# Pairing a minibinder with a strand of a DUF3846 protein

The binder covers an exposed β-strand at the C-terminal end of the target sequence, together with the loops beside it. The target is a bacterial DUF3846 domain-containing protein, and the binder is a 70-residue miniprotein.

Target sequence: MKEEKIKVLALLPMELPKEIELDNTLEAMQKFVGGLIECITLSDTGSAVTLVCNDEGKLLGLPLNRPLWDGADVLAGPGFLAGCDNEGNLTSLPQSAMDFYKEKFRAFIIEI

Starting binder sequence: GKRRALVNMIFKVDGVKIEQPIIVYEKKSDISHEELKEKVRKLLIDLMKKKRPDAKNVKTDVEVEDLPDQ

Structure prediction before any mutation:
């Protein structure tokens, strides 16, 4: 059974990453990102980490958030990082991943 | 070509040194690297003065990168 609430790392444009608690429901996730969700796997750590973001963030012209894959792509609009179990359910982000990504995503984008 | 500037803003608040990395994306420009560095420095220092009036000894380190063509 999946957790009712999960601890995630919130990534908001022009803000430092922040640990938050989020209801583990599609409704809460869609509200957080402002639309339909897209899930992207990040492989920087030894654990499965999922970036959840707006499916159409770049098409909607949402503010740029962070570069992905050393700048090969870019996150637009709000997103968050969560863990993932073997059944594909989102889980709380492990603390080691939390600490790693707080540092990796400390730099944020400003567009000029 | 498209470019970005990698910035480290360095300042003090109540005697505590703070470093804030920022990535600046330029949407459209034909200016030189040196002109972009100065434009970015000026904009971020002005923003810092407005957003953090308690910050002292504000300086920036700026590096410009050319991004690959699409």
């Amino acid at each position: 059974m999946k957790e009712e609430k999960i601890k995630v790392l919130a990534l908001l444009p022009m803000e430092l990453p922040k640990e938050i608690e989020l209801d583990n429901t599609l409704e809460a996730m869609q509200k957080f990102v402002g639309g339909l969700i897209e899930c992207i796997t990040l492989s920087d750590t030894g654990s499965a980490v999922t970036l959840v973001c707006n499916d159409e963030g770049k098409l909607l012209g949402l503010p740029l958030n962070r570069p992905l894959w050393d700048g090969a792509d870019v996150l637009a609009g709000p997103g968050f990082l969560a863990g993932c179990d073997n059944e594909g359910n989102l889980t709380s982000l492990p603390q080691s991943a939390m600490d790693f990504y707080k540092e990796k995503f400390r730099a944020f984008i400003i567009e000029i | 070509g498209k470019r970005r500037a990698l910035v480290n803003m360095i300042f003090k608040v109540d005697g505590v040194k703070i470093e804030q990395p920022i990535i600046v994306y330029e949407k459209k420009s034909d200016i030189s690297h040196e002109e972009l560095k100065e434009k970015v420095r000026k904009l971020l220092i002005d923003l810092m003065k407005k957003k953090r009036p308690d910050a002292k000894n504000v300086k920036t380190d700026v590096e410009v990168e050319d991004l690959p063509d699409q």

The binder's second strand pairs with the target's strand through backbone hydrogen bonds, from binder Ile23 and Tyr25 to target Phe108, Ile110 and Ile112. The binder's helix lies alongside. All structures and binding changes here are computed, and none is measured in the lab. Each step edits the parent, meaning the best design so far.

## Step 1. I22S/V24I/Y25K/S29D

In the binder's pairing strand, Ile22 rests on target Phe108 and Ile110, Val24 on target Ile112, and Tyr25 on target Leu64 and Ile109. Binder Ser29, in a loop, has no lasting contact.

The modeled complex suggests that these edits greatly loosen binding, and they are dropped. No reliable binding arrangement emerges. Serine at 22 may remove useful hydrophobic packing, but the four edits cannot be separated.

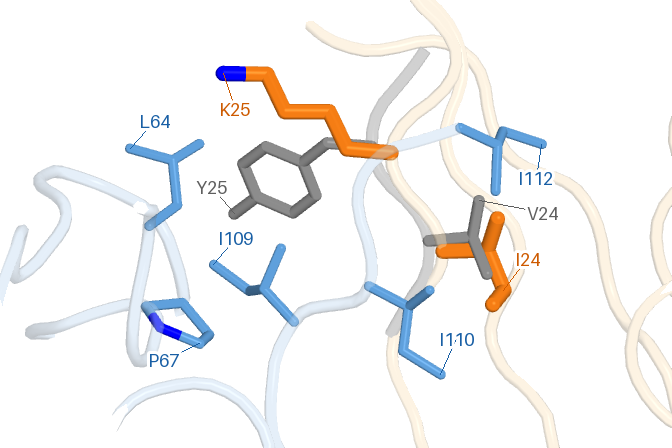
Y25K and V24I near target Leu64, Ile109 and Ile112, with old side chains gray, new ones orange and target residues blue. In every panel, a dashed line is a polar contact in that particular model; the discussion ignores those that don't recur across predictions.

## Step 2. Y25F/K27F/L47Q

Binder Tyr25 lies against target Leu64 and Ile109. Just past the strand, Lys27 touches target Glu111 and shares a backbone hydrogen bond with Ile112. In the binder's helix, Leu47 grazes target Ile110.

Following these edits, the target is predicted to be bound far worse than by the parent, which stays. The binder's placement is uncertain, so contacts cannot explain the loss.

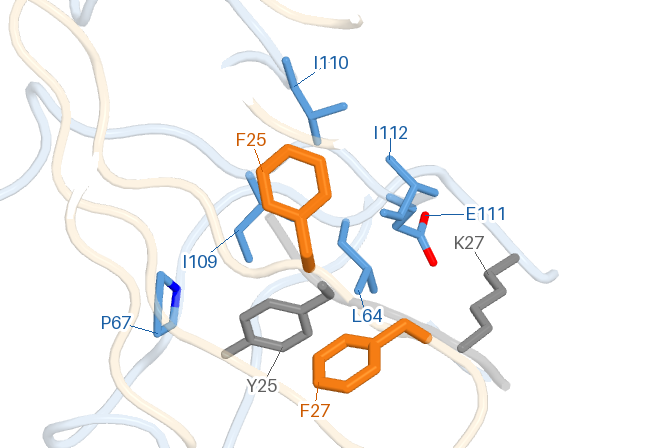
Y25F and K27F laid onto the parent's pose, near target Leu64, Ile109, Glu111 and Ile112.

## Step 3. P21I/I23M/L47F

Binder Pro21 sits on target Arg106 and Ala107, Ile23 fits among target Pro67, Ala107 and Ile109, and Leu47 just reaches target Ile110.

With these edits, the modeled interaction is severely undermined, and the parent is kept. The complex is too uncertain to read. All three replacements are hydrophobic, so that property alone appears insufficient.

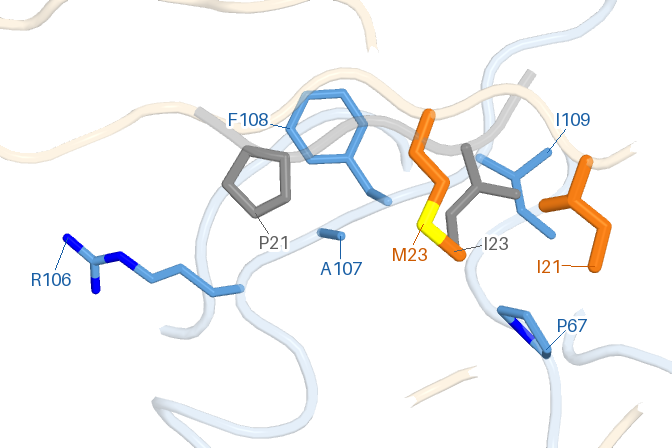
I23M and P21I beside target Pro67, Arg106, Ala107 and Ile109.

## Step 4. R4H/Y25L/E26K/K39Q

Arg4, in the binder's first strand, brushes target Pro67, Asp70 and Gly71. Binder Tyr25 covers target Leu64 and Ile109, while binder Glu26 and, faintly, the helix's Lys39 meet target Ile112.

The model suggests that this set loosens binding, so it is discarded. Leu25 keeps the backbone pairing and touches target Ile109 and Glu111, but misses Leu64. His4 has no steady partner, and Lys26 and Gln39 only graze target Ile112, although binder Lys27 and Leu36 now lean on it. These mixed changes single out no cause.

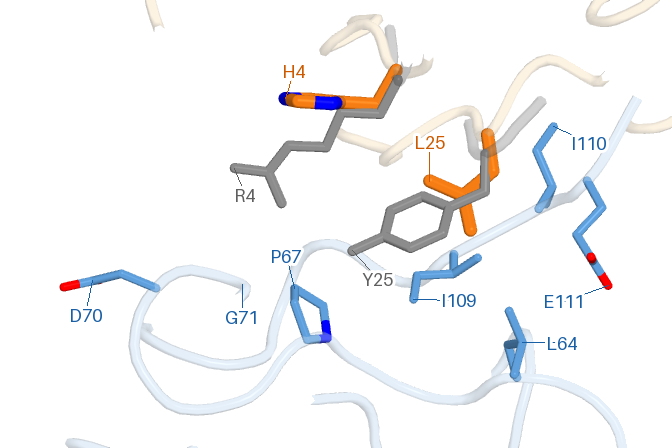
Y25L and R4H with target Leu64, Pro67, Asp70, Gly71 and Ile109.

## Step 5. I23M/K39F

Binder Ile23 contacts target Pro67, Ala107 and Ile109, while Lys39 hardly reaches target Ile112.

After these edits, the target is expected to be bound less well, and the parent stands. Phe39 gains packing on target Ile112, while Met23 keeps its backbone bonds but loses target Ala107. A flexible methionine may fit this spot less well than isoleucine, whose β-branching suits a strand, though K39F could also contribute.

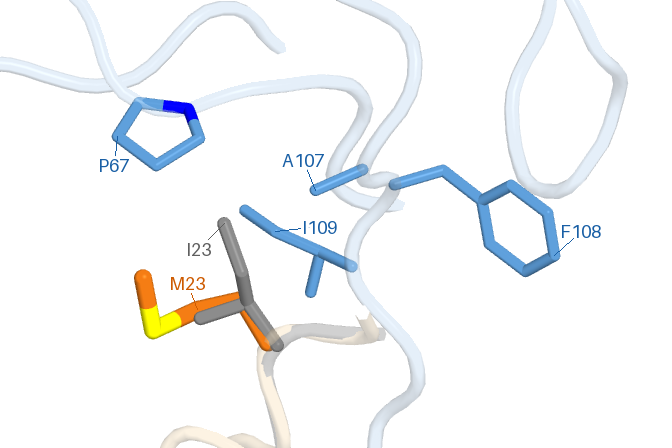
I23M among target Pro67, Ala107, Phe108 and Ile109.

## Step 6. Q20W/V24L

Early in the pairing strand, binder Gln20 hydrogen-bonds to the backbone of target Arg106. Further along, Val24 rests on target Ile112.

Owing to this pair, the predicted interaction is much weakened, and neither edit is kept. The model finds no dependable pose. Both side chains grow, so crowding is possible, but there are no contacts to confirm it.

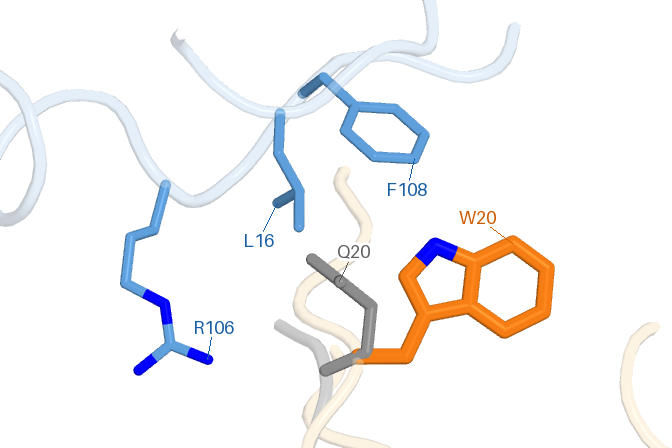
Q20W near target Leu16, Arg106 and Phe108.

## Step 7. I23P/Y25Q/K27E/L36R

Binder Ile23, Tyr25 and Lys27 form the ladder of backbone bonds to target Phe108, Ile110 and Ile112. Leu36, in the helix, skims target Ile112.

The prediction is that these edits loosen binding sharply, leaving no well-defined complex, and the parent remains. Proline lacks the amide hydrogen that strand pairing uses, making it a likely contributor. Glu27 may also repel target Glu111.

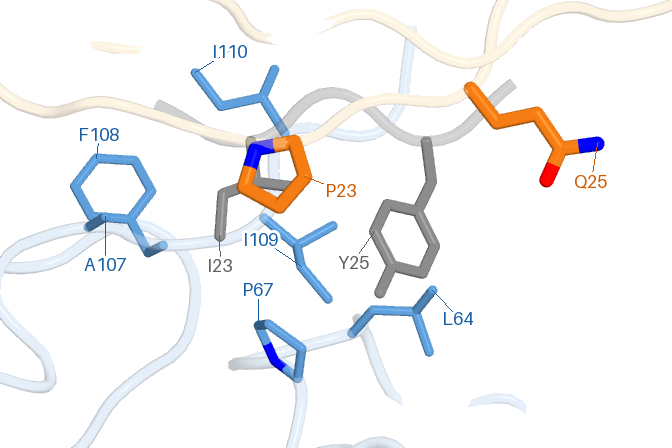
I23P and Y25Q alongside target Leu64, Pro67 and Ala107 through Ile110.

## Step 8. P21W/V24W/K39A

Binder Pro21 lies on target Arg106 and Ala107. Binder Val24 presses on target Ile112, which Lys39 touches only lightly.

Following these edits, computed binding is far poorer than the parent's, and they are set aside. Two tryptophans may be too bulky for the paired strands, although without a trustworthy pose this is a guess.

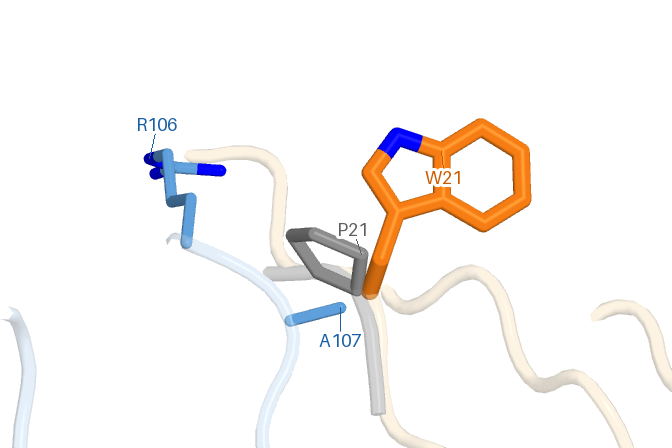
P21W laid onto the parent's pose, beside target Arg106 and Ala107.

## Step 9. Y25F/E26W/K27E

Three consecutive binder residues change. Tyr25 meets target Leu64 and Ile109, Glu26 meets target Ile112, and Lys27 lies against target Glu111.

Due to these edits, the modeled interaction is badly undermined, so the parent is unchanged. The binder has no settled position. As in step 7, a negative charge near target Glu111 may be unfavorable, but it is not tested alone.

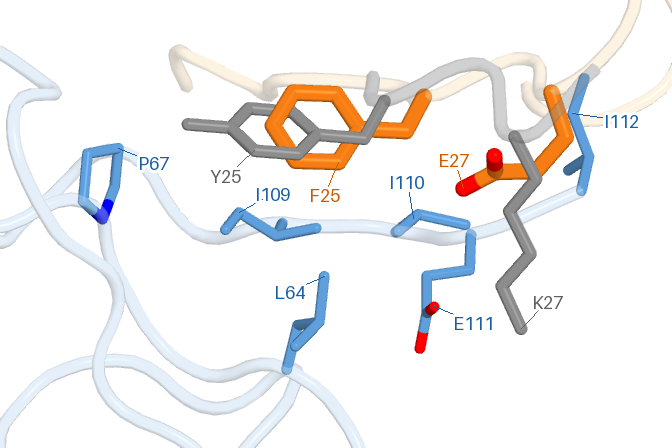
Y25F and K27E near target Leu64, Ile109, Glu111 and Ile112.

## Step 10. Q20M/L44K

Binder Gln20 bonds to the backbone of target Arg106, and Leu44, in the helix, makes glancing contact with target Ile110.

Modeling suggests that the pair greatly loosens binding, and it is dropped. No clear pose results. One possibility is that Lys44 brings a charge into hydrophobic surroundings, though its effect is entangled with that of Q20M.

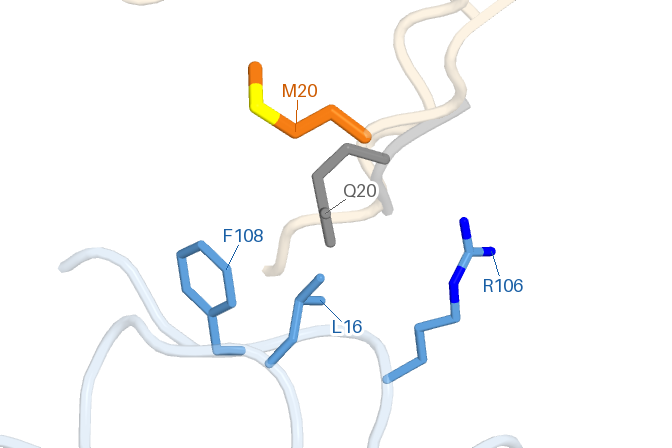
Q20M with target Leu16, Arg106 and Phe108.

## Step 11. E26D/L47R

Binder Glu26 leans on target Ile112, while Leu47 scarcely reaches target Ile110.

Following these edits, the target is predicted to be bound better, and the variant becomes the parent. Asp26 still touches target Ile112. Arg47 lies across target Phe108 and Ile110 and hydrogen-bonds to the backbone of target Met14. Arginine's long nonpolar stem and polar tip plausibly suit this boundary between hydrophobic strand and loop, though E26D may share the credit.

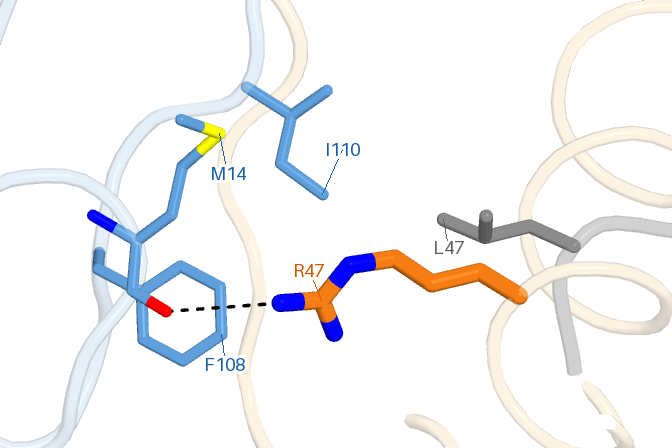
L47R beside target Met14, Phe108 and Ile110.

## Step 12. I23A/Y25I/K27R/R47K

Binder Ile23 now touches target Pro67 and Ala107, Tyr25 covers target Leu64 and Ile109, and Lys27 grazes target Ile112. Binder Arg47 spans target Met14, Phe108 and Ile110.

With these edits, the computed interaction is greatly weakened, and the parent stays. No reliable complex forms in the model. Alanine offers less packing surface and lysine fewer hydrogen-bonding options, so several losses may add up.

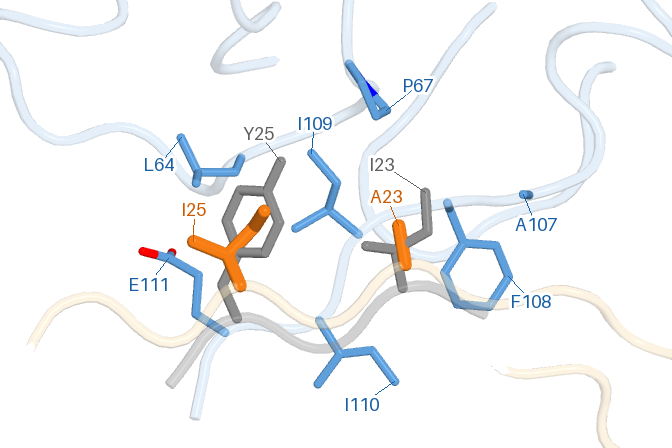
Y25I and I23A facing target Leu64, Pro67, Ala107 and Ile109.

## Step 13. I23L/Y25F

Binder Ile23, on target Pro67 and Ala107, changes its branching. Tyr25, on target Leu64 and Ile109, gives up its hydroxyl.

The modeled complex points to looser binding, and the edits are not kept. Both positions retain their contacts, with Leu23 adding target Ile109 and Phe25 adding target Glu111, while binder Arg47 leaves target Ile110. The contacts do not readily explain the decline. Leucine's weaker preference for strands may matter.

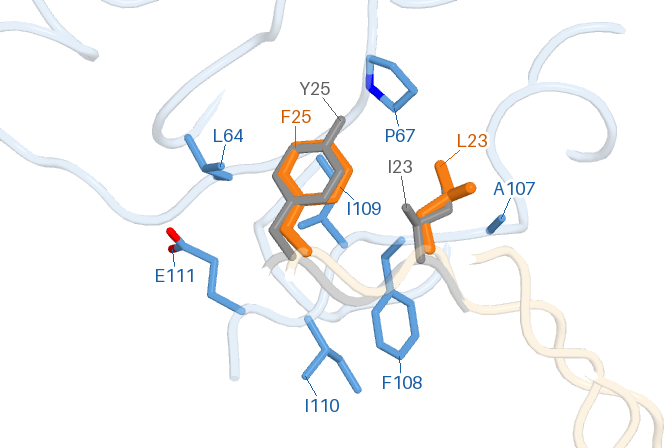
Y25F and I23L with target Leu64, Pro67, Ala107, Ile109 and Glu111.

## Step 14. P21Q/I31L

Binder Pro21 rests on target Arg106 and Ala107. Ile31, in the loop before the helix, has no consistent target contact.

After these edits, the target is expected to be bound better, and both are carried forward. Gln21 touches target Ala107, and Leu31 brushes target Ile112. Binder Leu43 gains target Ile110, Arg47 trades packing on that residue for target Met14, and binder Gln70 bonds to the backbone of target Asp70. Binder Glu19 and Gln20 lose their bonds to target Arg106. Glutamine may let the strand settle more naturally than proline does, but the edit is not isolated.

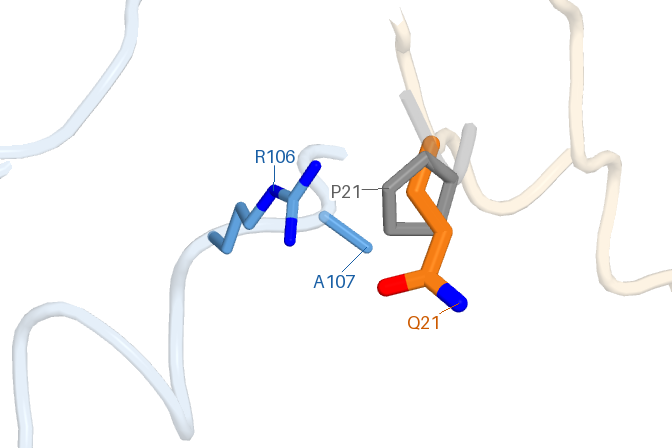
P21Q next to target Arg106 and Ala107.

## Step 15. Q20Y/K39R/K59S/V62L

In this parent, Gln20 only skims target Phe108, and Lys39 lies on target Ile112. Lys59 and Val62, in the binder's third strand, make no steady contact.

Due to these edits, the predicted interaction is reinforced, giving a new parent. Tyr20 covers target Leu16 and Phe108, Arg39 stays on target Ile112, and Ser59 and Leu62 remain uninvolved. Binder Gln21 and Lys27 gain backbone bonds to target Phe108 and Ile112 respectively. Binder Leu31 settles onto target Ile112 as Asp26 withdraws, and Arg47 loses its bond to target Met14 and its packing on Phe108. The aromatic contact and longer strand pairing probably outweigh those losses.

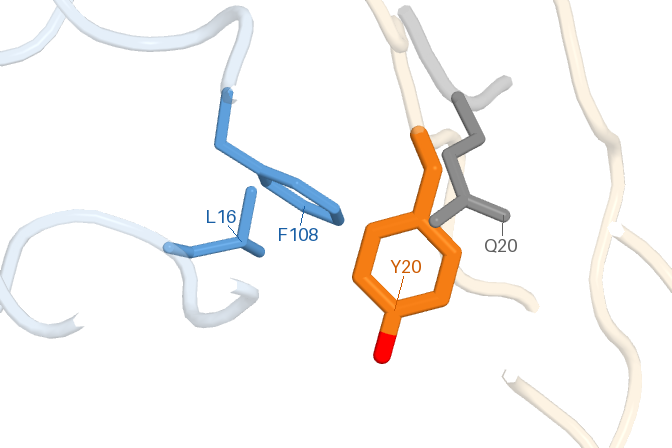
Q20Y beside target Leu16 and Phe108.

## Step 16. F11M/L43I/K50Q

Binder Leu43 reaches from the helix to target Ile110. Phe11, in the first strand, and Lys50, in the helix, have no regular target partner.

The model suggests that these edits tighten binding, and all three pass into the parent. Ile43 still sits on target Ile110, while Met11 and Gln50 gain no steady contact. The contacts leave this improvement unexplained.

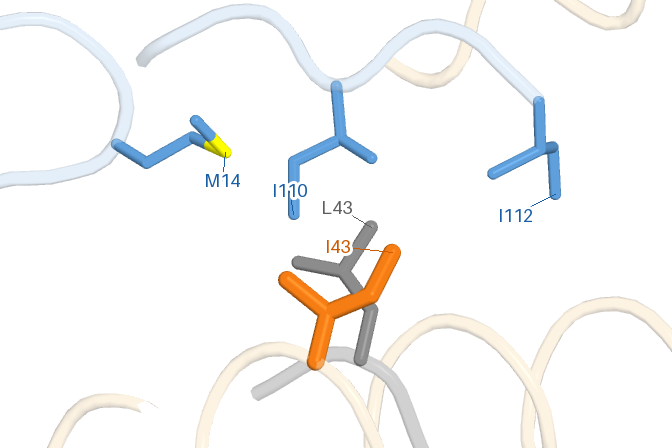
L43I with target Met14, Ile110 and Ile112.

## Step 17. Y25M/D26V

Binder Tyr25 contacts target Leu64, Ile109 and Glu111, while Asp26 grazes target Ile112.

Following these edits, the target is predicted to be bound about as well as by the parent, which is retained. Met25 keeps the backbone bonds and target Ile109 but loses Leu64 and Glu111, and Val26 remains marginal. The ring may therefore be dispensable, unless valine's preference for strands offsets its loss.

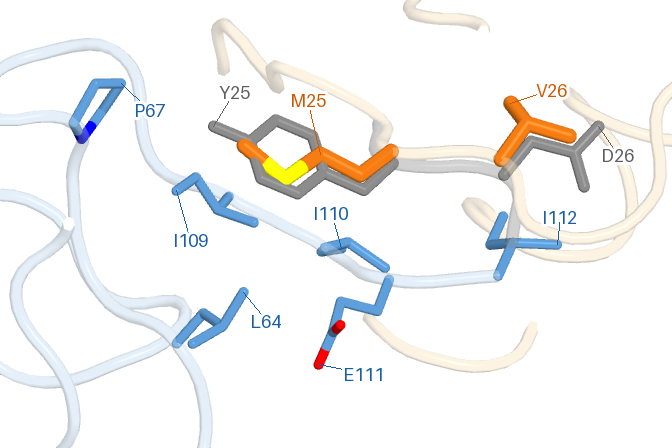
Y25M and D26V near target Leu64, Ile109, Glu111 and Ile112.

## Step 18. I18V/Q21D/I23E/R47I

In the pairing strand, Ile18 brushes target Leu16, Gln21 touches target Ala107, and Ile23 covers target Pro67 and Ala107. Binder Arg47 now bonds to the backbone of target Pro13, leans on Met14 and forms a salt bridge with Glu15.

With these edits, the modeled interaction is undermined, and the parent stands. Val18 changes little, and binder Asp21 and Lys27 gain salt bridges to target Arg106 and Glu111. However, Glu23 keeps only its backbone bonds, and Ile47 only target Met14. The new charge pairs apparently fail to repay the lost packing and loop contacts.

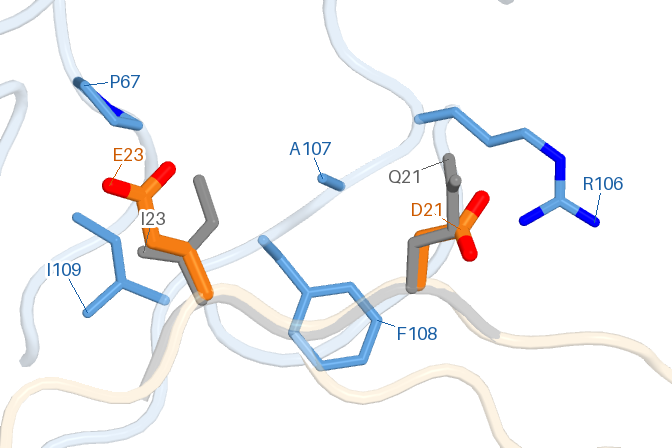
I23E and Q21D beside target Pro67, Arg106, Ala107 and Phe108.

## The best design

The design from step 16 is the best overall and is predicted to bind far better than the start. It carries F11M/Q20Y/P21Q/E26D/I31L/K39R/L43I/L47R/K50Q/K59S/V62L.

Final binder sequence: GKRRALVNMIMKVDGVKIEYQIIVYDKKSDLSHEELKERVRKILIDRMKQKRPDAKNVSTDLEVEDLPDQ

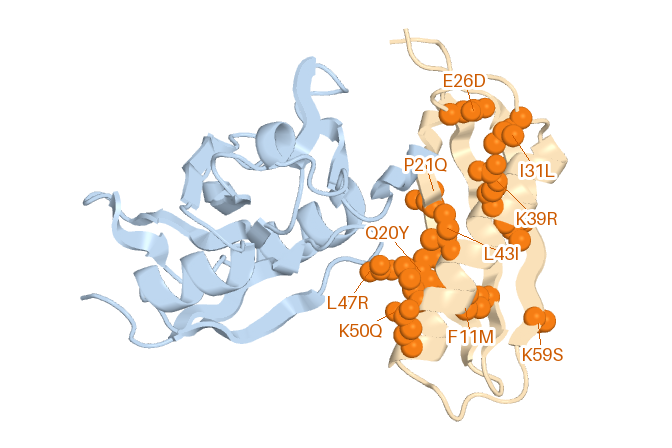
The whole final complex, with the target pale blue, the binder pale orange and side chains that differ from the start as orange spheres.

## What this target wants from a binder

The predictions favor an extended strand pairing, with the backbone of binder positions 21, 23, 25 and 27 bonded to target Phe108, Ile110 and Ile112. On one face, isoleucine at 23 covers target Pro67 and Ala107, and every variant replacing it fares worse. Position 25 suits a large side chain that reaches target Ile109: tyrosine, or methionine when accompanied by Val26.

On the other face, the models favor hydrophobic cover. Binder Ile22, Ile43 and Leu44 shield the patch formed by target Phe108 and Ile110, while binder Val24, Leu31, Leu36 and Arg39 surround target Ile112. At the rim, they favor tyrosine at 20 against target Leu16 and Phe108, glutamine at 21, and arginine at 47 reaching the target's Pro13 to Glu15 loop. Binder Lys51 and Lys2 add salt bridges to target Glu15 and Glu111.

Because edits always come in groups, the cautions are inferences. The predictions argue against proline or charge at 23, tryptophan along the pairing strand, polar replacements at 22 and 44, and glutamate at 27.